The target is a DsrE family protein from Desulfonatronospira.

Target sequence: MKEVTVLIRDPEQQYEGLRTSLGLLLHATGVNMVMLDHEIAQLDEAFEDNMGFLDEMEGERYSNNQANVDKYEFKPIDKEGIYELVKKSDIVIPF

Starting nanobody, numbered sequentially along its chain: QVQLQESGGGLVQAGGSLRLSCAASGNIYSINTAGWYRQAPGKEREFVAGIRRESTLYADSVKGRFTISRDNAKNTVYLQMNSLKPEDTAVYYCAARFIRLRPRYWGQGTQVTVSS

Nothing here is measured: structures are computed, and each substitution's effect is inferred from how a prediction model rates the interface.

## Mutant 1

What happens when G50N and R53N put two asparagines into the binder's CDR2? The mutant scores below the starting design, which remains the incumbent. Neither has a reliable placement on the target, so contacts cannot explain the difference.

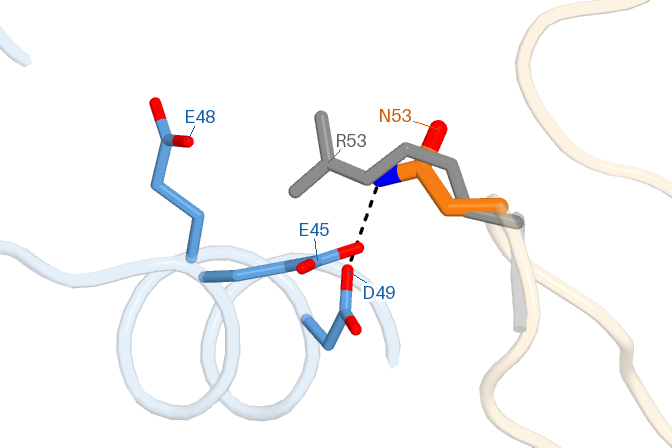
R53N with target E45, E48 and D49; the old side chain is gray, the new one orange and the target's residues blue. Each close-up shows one of several predicted models, with close polar atoms joined by dashes; the description keeps to bonds found in a majority of the models.

## Mutant 2

How do L57V and Y58W in CDR2 fare alongside R104N in CDR3? Together they are expected to hurt. They shorten a hydrophobic side chain, enlarge a ring and remove a charge, but with the pose still unsettled, the cause is unclear.

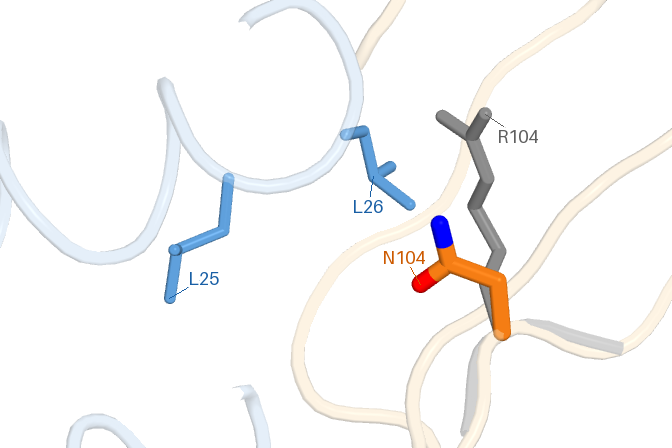
R104N with target L25 and L26, the old binder laid onto the new pose.

## Mutant 3

What if R53H and R104H swap two arginines for histidines while S55F adds a ring to CDR2? Computed binding goes down. Again there are no dependable contacts to interpret, and the starting design stays.

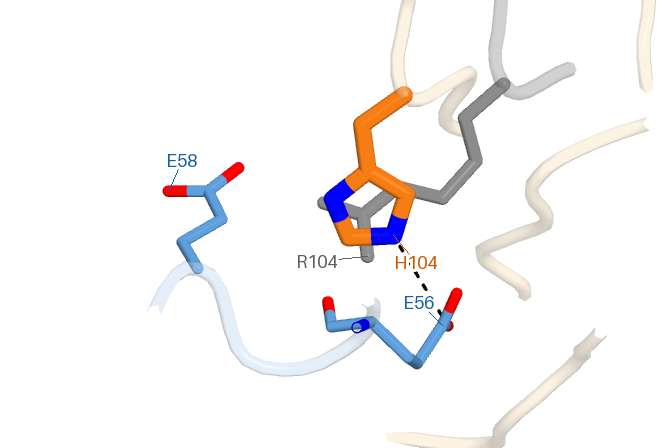
R104H with target E56 and E58.

## Mutant 4

What comes of T33Y in CDR1 with E54S and S55M in CDR2? This mutant comes out far ahead in the prediction and becomes the incumbent.

A defined pose appears against the target's helices. Binder Y33 rests on target F53 and E56, while binder M55 lies against target D49, N50 and F53. Both larger side chains plausibly help bury that phenylalanine. Binder S54 makes no lasting contact, though losing the glutamate may ease repulsion from an acidic surface. The three share the credit.

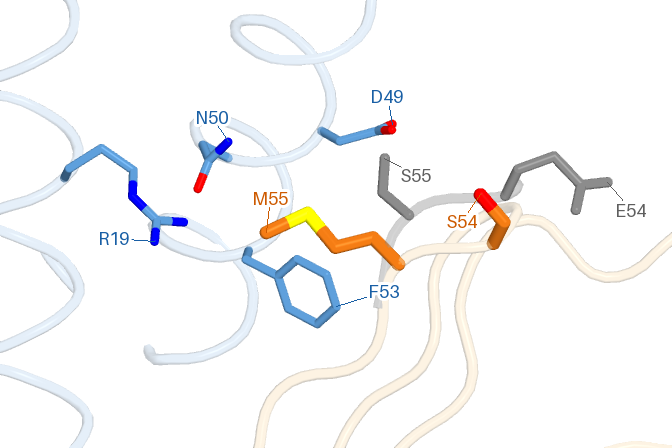
S55M and E54S with target R19, D49, N50 and F53.

## Mutant 5

How does a hydrophobic reshuffle, Y33V, I51F and L57M, compare? It scores far below the incumbent, and its placement becomes uncertain. Previously, binder Y33 covered target F53 and E56, binder L57 met target L26 and F53, and binder I51 grazed target F53. Reshaping three neighbors of one ring may spoil the fit around it.

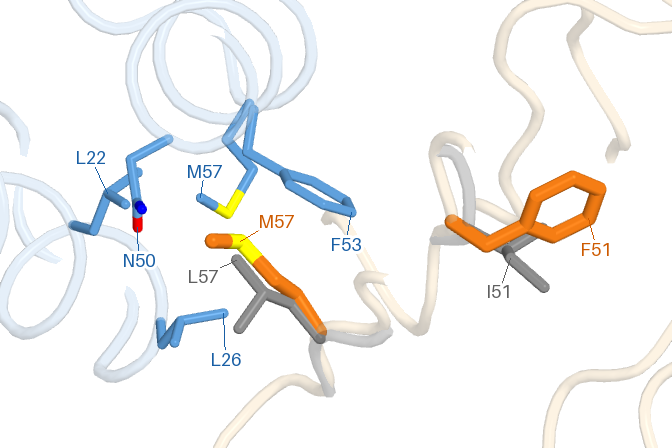
L57M and I51F with target L22, L26, N50, F53 and M57, the mutant laid onto the incumbent's pose.

## Mutant 6

What if Y33T and M55S restore two starting residues while L57F adds a ring? The combination is expected to reduce affinity sharply, and no clear pose survives. All three replaced side chains lay against target F53, and the new phenylalanine apparently cannot make up for them.

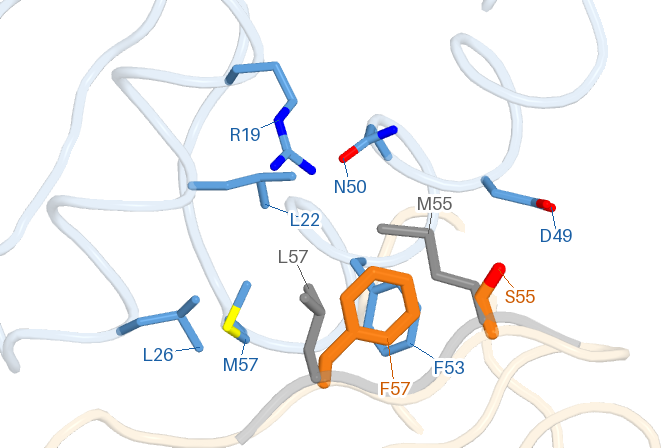
L57F and M55S, laid onto the incumbent's pose, with target residues including L22, L26, N50 and F53.

## Mutant 7

What do I51M and Y58V do at the margin of the interface? Computed binding goes up, and both are carried forward. Before and after, binder position 51 only brushes target F53, and position 58 only brushes target L26, so the contacts leave the gain unexplained.

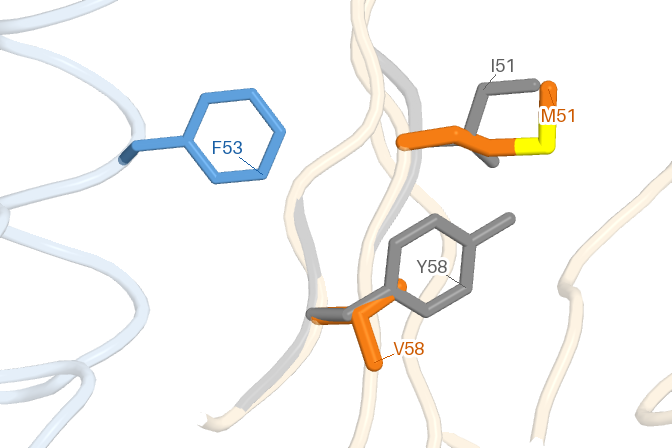
I51M and Y58V with target F53.

## Mutant 8

Where do R52Y and M55S in CDR2, with I99E in CDR3, lead? The mutant scores above the incumbent and replaces it.

Binder R52 formed a salt bridge with target D49 and leaned on G52 and F53. The tyrosine gives up the bridge but spreads across target D49, G52, F53 and E56, where the glycine probably leaves room for a flat ring. Binder S55 loses methionine's contact with target F53 but hydrogen-bonds to target N50. Binder position 99 stays unengaged.

Elsewhere, binder S54 gains hydrogen bonds to target D49, and binder T56 gains a backbone hydrogen bond to target R19. Binder Y37, R45 and R53 let go of target E56, E58 and E45, respectively. CDR2 seems better seated, though no single substitution can be credited.

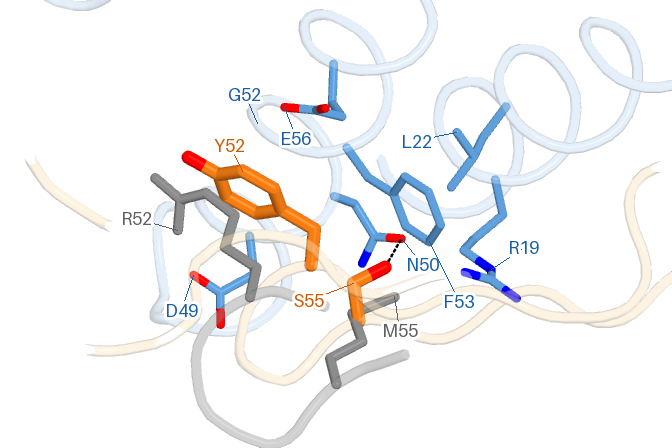
R52Y and M55S with target residues including D49, N50, G52, F53 and E56.

## Mutant 9

What follows when Y52R brings one arginine back and R104A removes another? Computed binding drops steeply. The alanine loses binder R104's salt bridge to target E56, and binder R52 keeps target D49, G52 and F53 but also misses E56. Binder S54 loses its hydrogen bonds to target D49. New salt bridges from binder R53 to target E45, E48 and D49 apparently do not compensate.

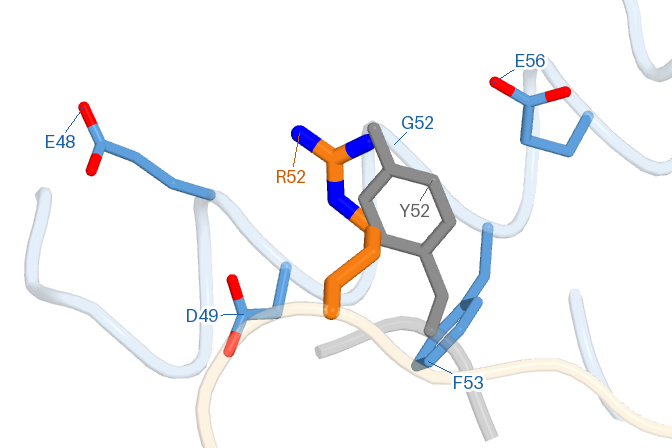
Y52R with target E48, D49, G52, F53 and E56.

## Mutant 10

How does CDR2 respond to G50Y and T56E? The pair is expected to hurt badly, leaving the pose unresolved. Binder G50 sat just within reach of target F53, so a tyrosine may crowd that spot. Binder T56 held target R19 through a backbone hydrogen bond, which says little about the glutamate's role.

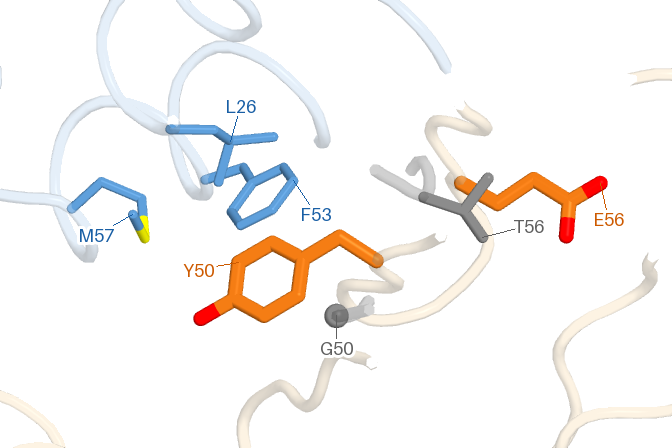
G50Y and T56E with target L26, F53 and M57.

## Mutant 11

What is the effect of Y33V with S55N? The mutant falls far behind in the prediction and has no settled placement. Valine probably cannot span target F53 and E56 as tyrosine did, and the longer asparagine may not reproduce serine's hydrogen bond to target N50.

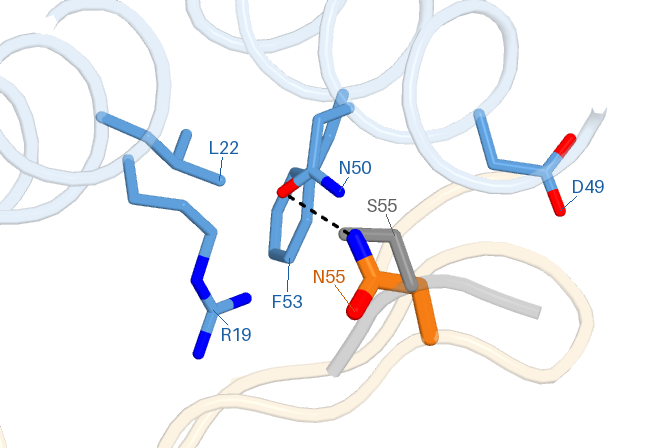
S55N with target R19, L22, D49, N50 and F53.

## Mutant 12

What about R53G and T56I, both in CDR2? The mutant scores about level with the incumbent, which stays. Glycine only skims target D49, where the arginine rested, and binder D60 gains a hydrogen bond to target H27. Isoleucine keeps the backbone hydrogen bond to target R19, suggesting that this link does not need threonine's hydroxyl.

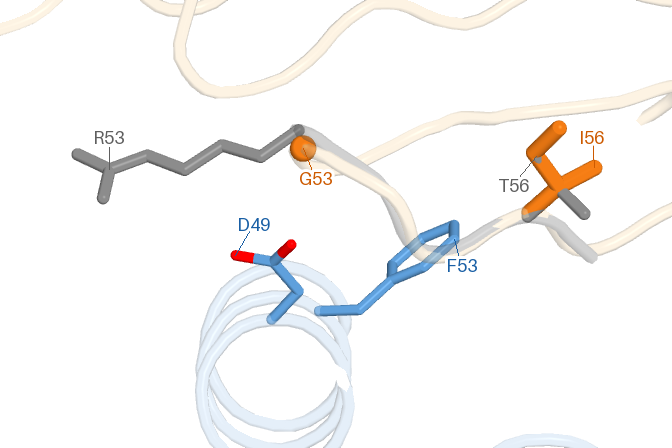
T56I and R53G with target D49 and F53.

## Mutant 13

How do the polar substitutions M51T, Y52E and L57E fare? They are expected to reduce affinity greatly, and the pose becomes unreliable. Binder M51 was peripheral, but binder L57 nestled among target L22, L26 and F53, a costly place to bury a charge. Glutamate at binder position 52 removes the ring and may be repelled by target D49 and E56.

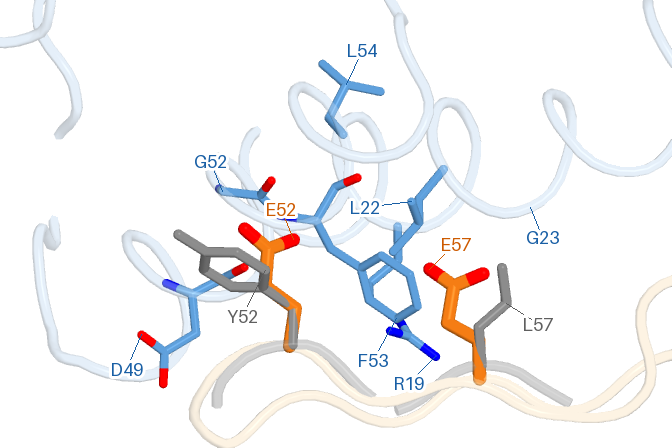
L57E and Y52E, laid onto the incumbent's pose, with target residues including L22, D49, G52 and F53.

## Mutant 14

What if Y33T, M51I and Y52R return three positions to their starting residues? The mutant scores far below the incumbent and lacks a defined pose. Binder I51 and R52 both allowed one in mutant 4, so suspicion falls on losing binder Y33 from target F53 and E56, although that substitution is not isolated.

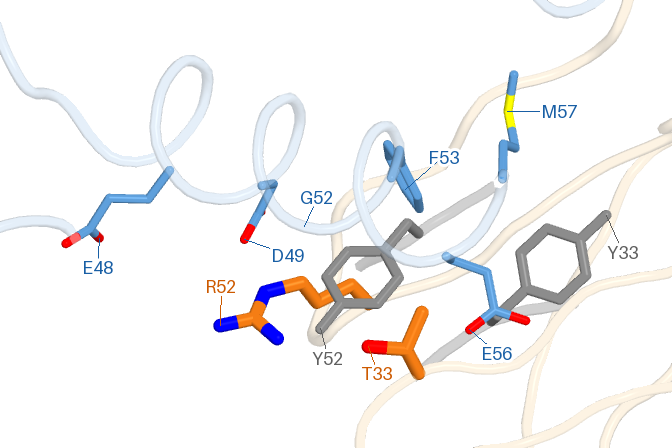
Y52R and Y33T with target E48, D49, G52, F53, E56 and M57.

## Mutant 15

What do S55F, A59F and R104Q do together? Computed binding falls a long way, with no trustworthy pose. Bulky rings replace small binder residues beside target N50 and L26, and neutral glutamine cannot form the salt bridge to target E56. Crowding, lost polar bonds or both could be responsible.

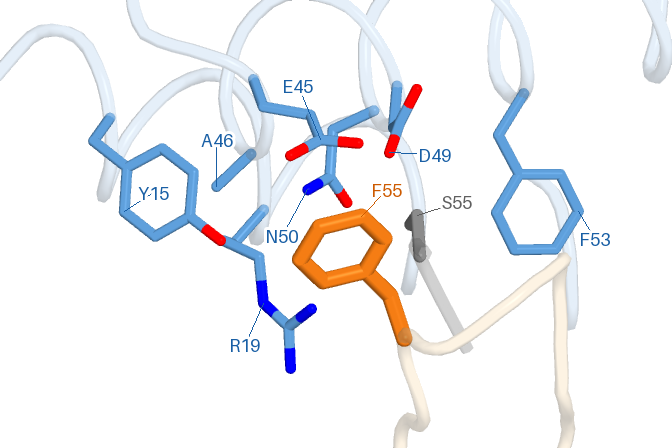
S55F with target residues including R19, D49, N50 and F53.

## Mutant 16

How does the set G50V, S55N and R104Y compare? It comes out far behind in the prediction, its placement uncertain. Valine adds bulk near target F53, asparagine replaces the serine bonded to target N50, and tyrosine removes a charge paired with target E56. Their effects cannot be separated.

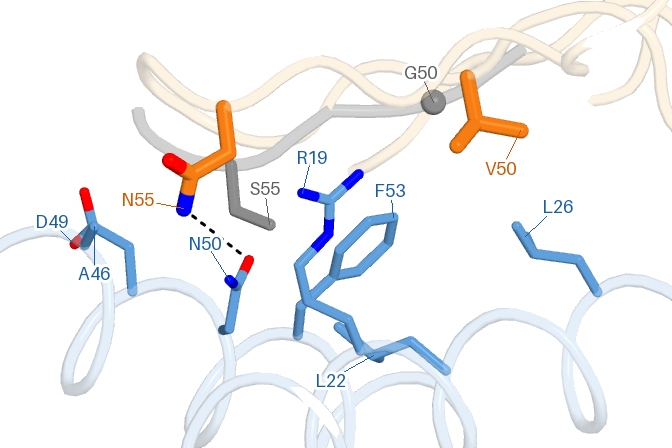
S55N and G50V with target residues including L26, D49, N50 and F53.

## Mutant 17

What happens when Y52F and S54F put two phenylalanines into CDR2? The mutant scores far below the incumbent. Binder F52 touches the same residues as the tyrosine. Binder F54 keeps the backbone hydrogen bond to target D49 but loses the side-chain one, while gaining contact with target E45. Binder D60 also picks up a hydrogen bond to target H27. The missing serine hydroxyl is a plausible cause, though the tyrosine's may matter too.

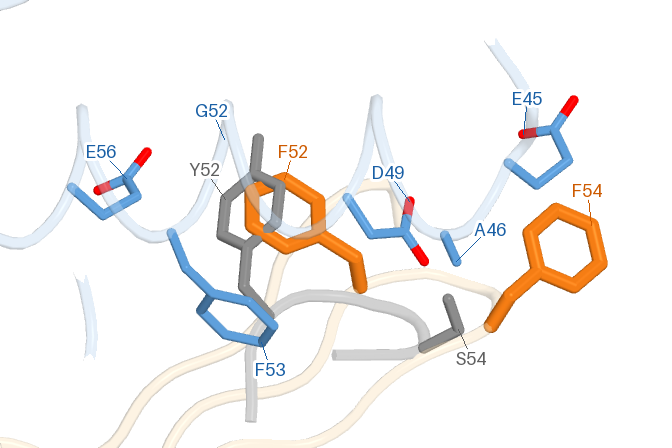
Y52F and S54F with target E45, A46, D49, G52, F53 and E56.

## What the predictions favor

The best design is mutant 8, which scores far above the start. It carries T33Y, I51M, R52Y, E54S, Y58V and I99E, with position 55 back at serine.

Final sequence: QVQLQESGGGLVQAGGSLRLSCAASGNIYSINYAGWYRQAPGKEREFVAGMYRSSTLVADSVKGRFTISRDNAKNTVYLQMNSLKPEDTAVYYCAARFERLRPRYWGQGTQVTVSS

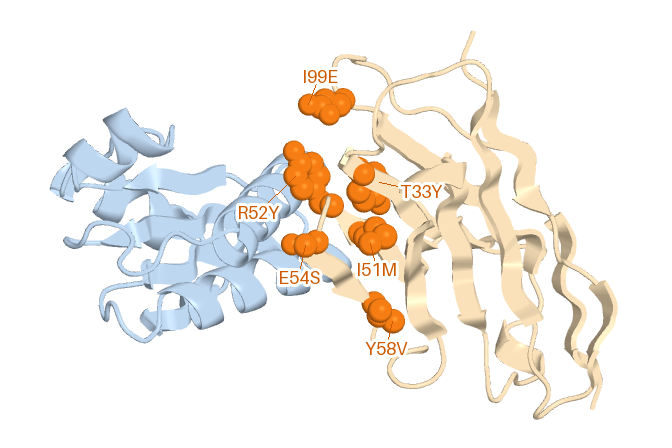
The final complex, with the target pale blue, the binder pale orange and side chains that differ from the start as orange spheres.

The predictions favor surrounding target F53 with tyrosines at binder positions 33 and 52 and a leucine at 57. That leucine also reaches target L22 and L26, while the binder's framework F47 covers target L26 and M57.

Around this core, they favor serines at binder positions 54 and 55 for hydrogen bonds to target D49 and N50, and arginines at 97 and 104 for salt bridges to target E56. Binder positions 53 and 56 appear more forgiving, accepting glycine and isoleucine together.

Because the substitutions come in groups, the warnings are inferences. In the binder, the predictions disfavor losing the ring at 33, enlarging G50, placing acids at 52 or 57, putting phenylalanine at 54 or 55 or asparagine at 55, and removing the positive charge at 104.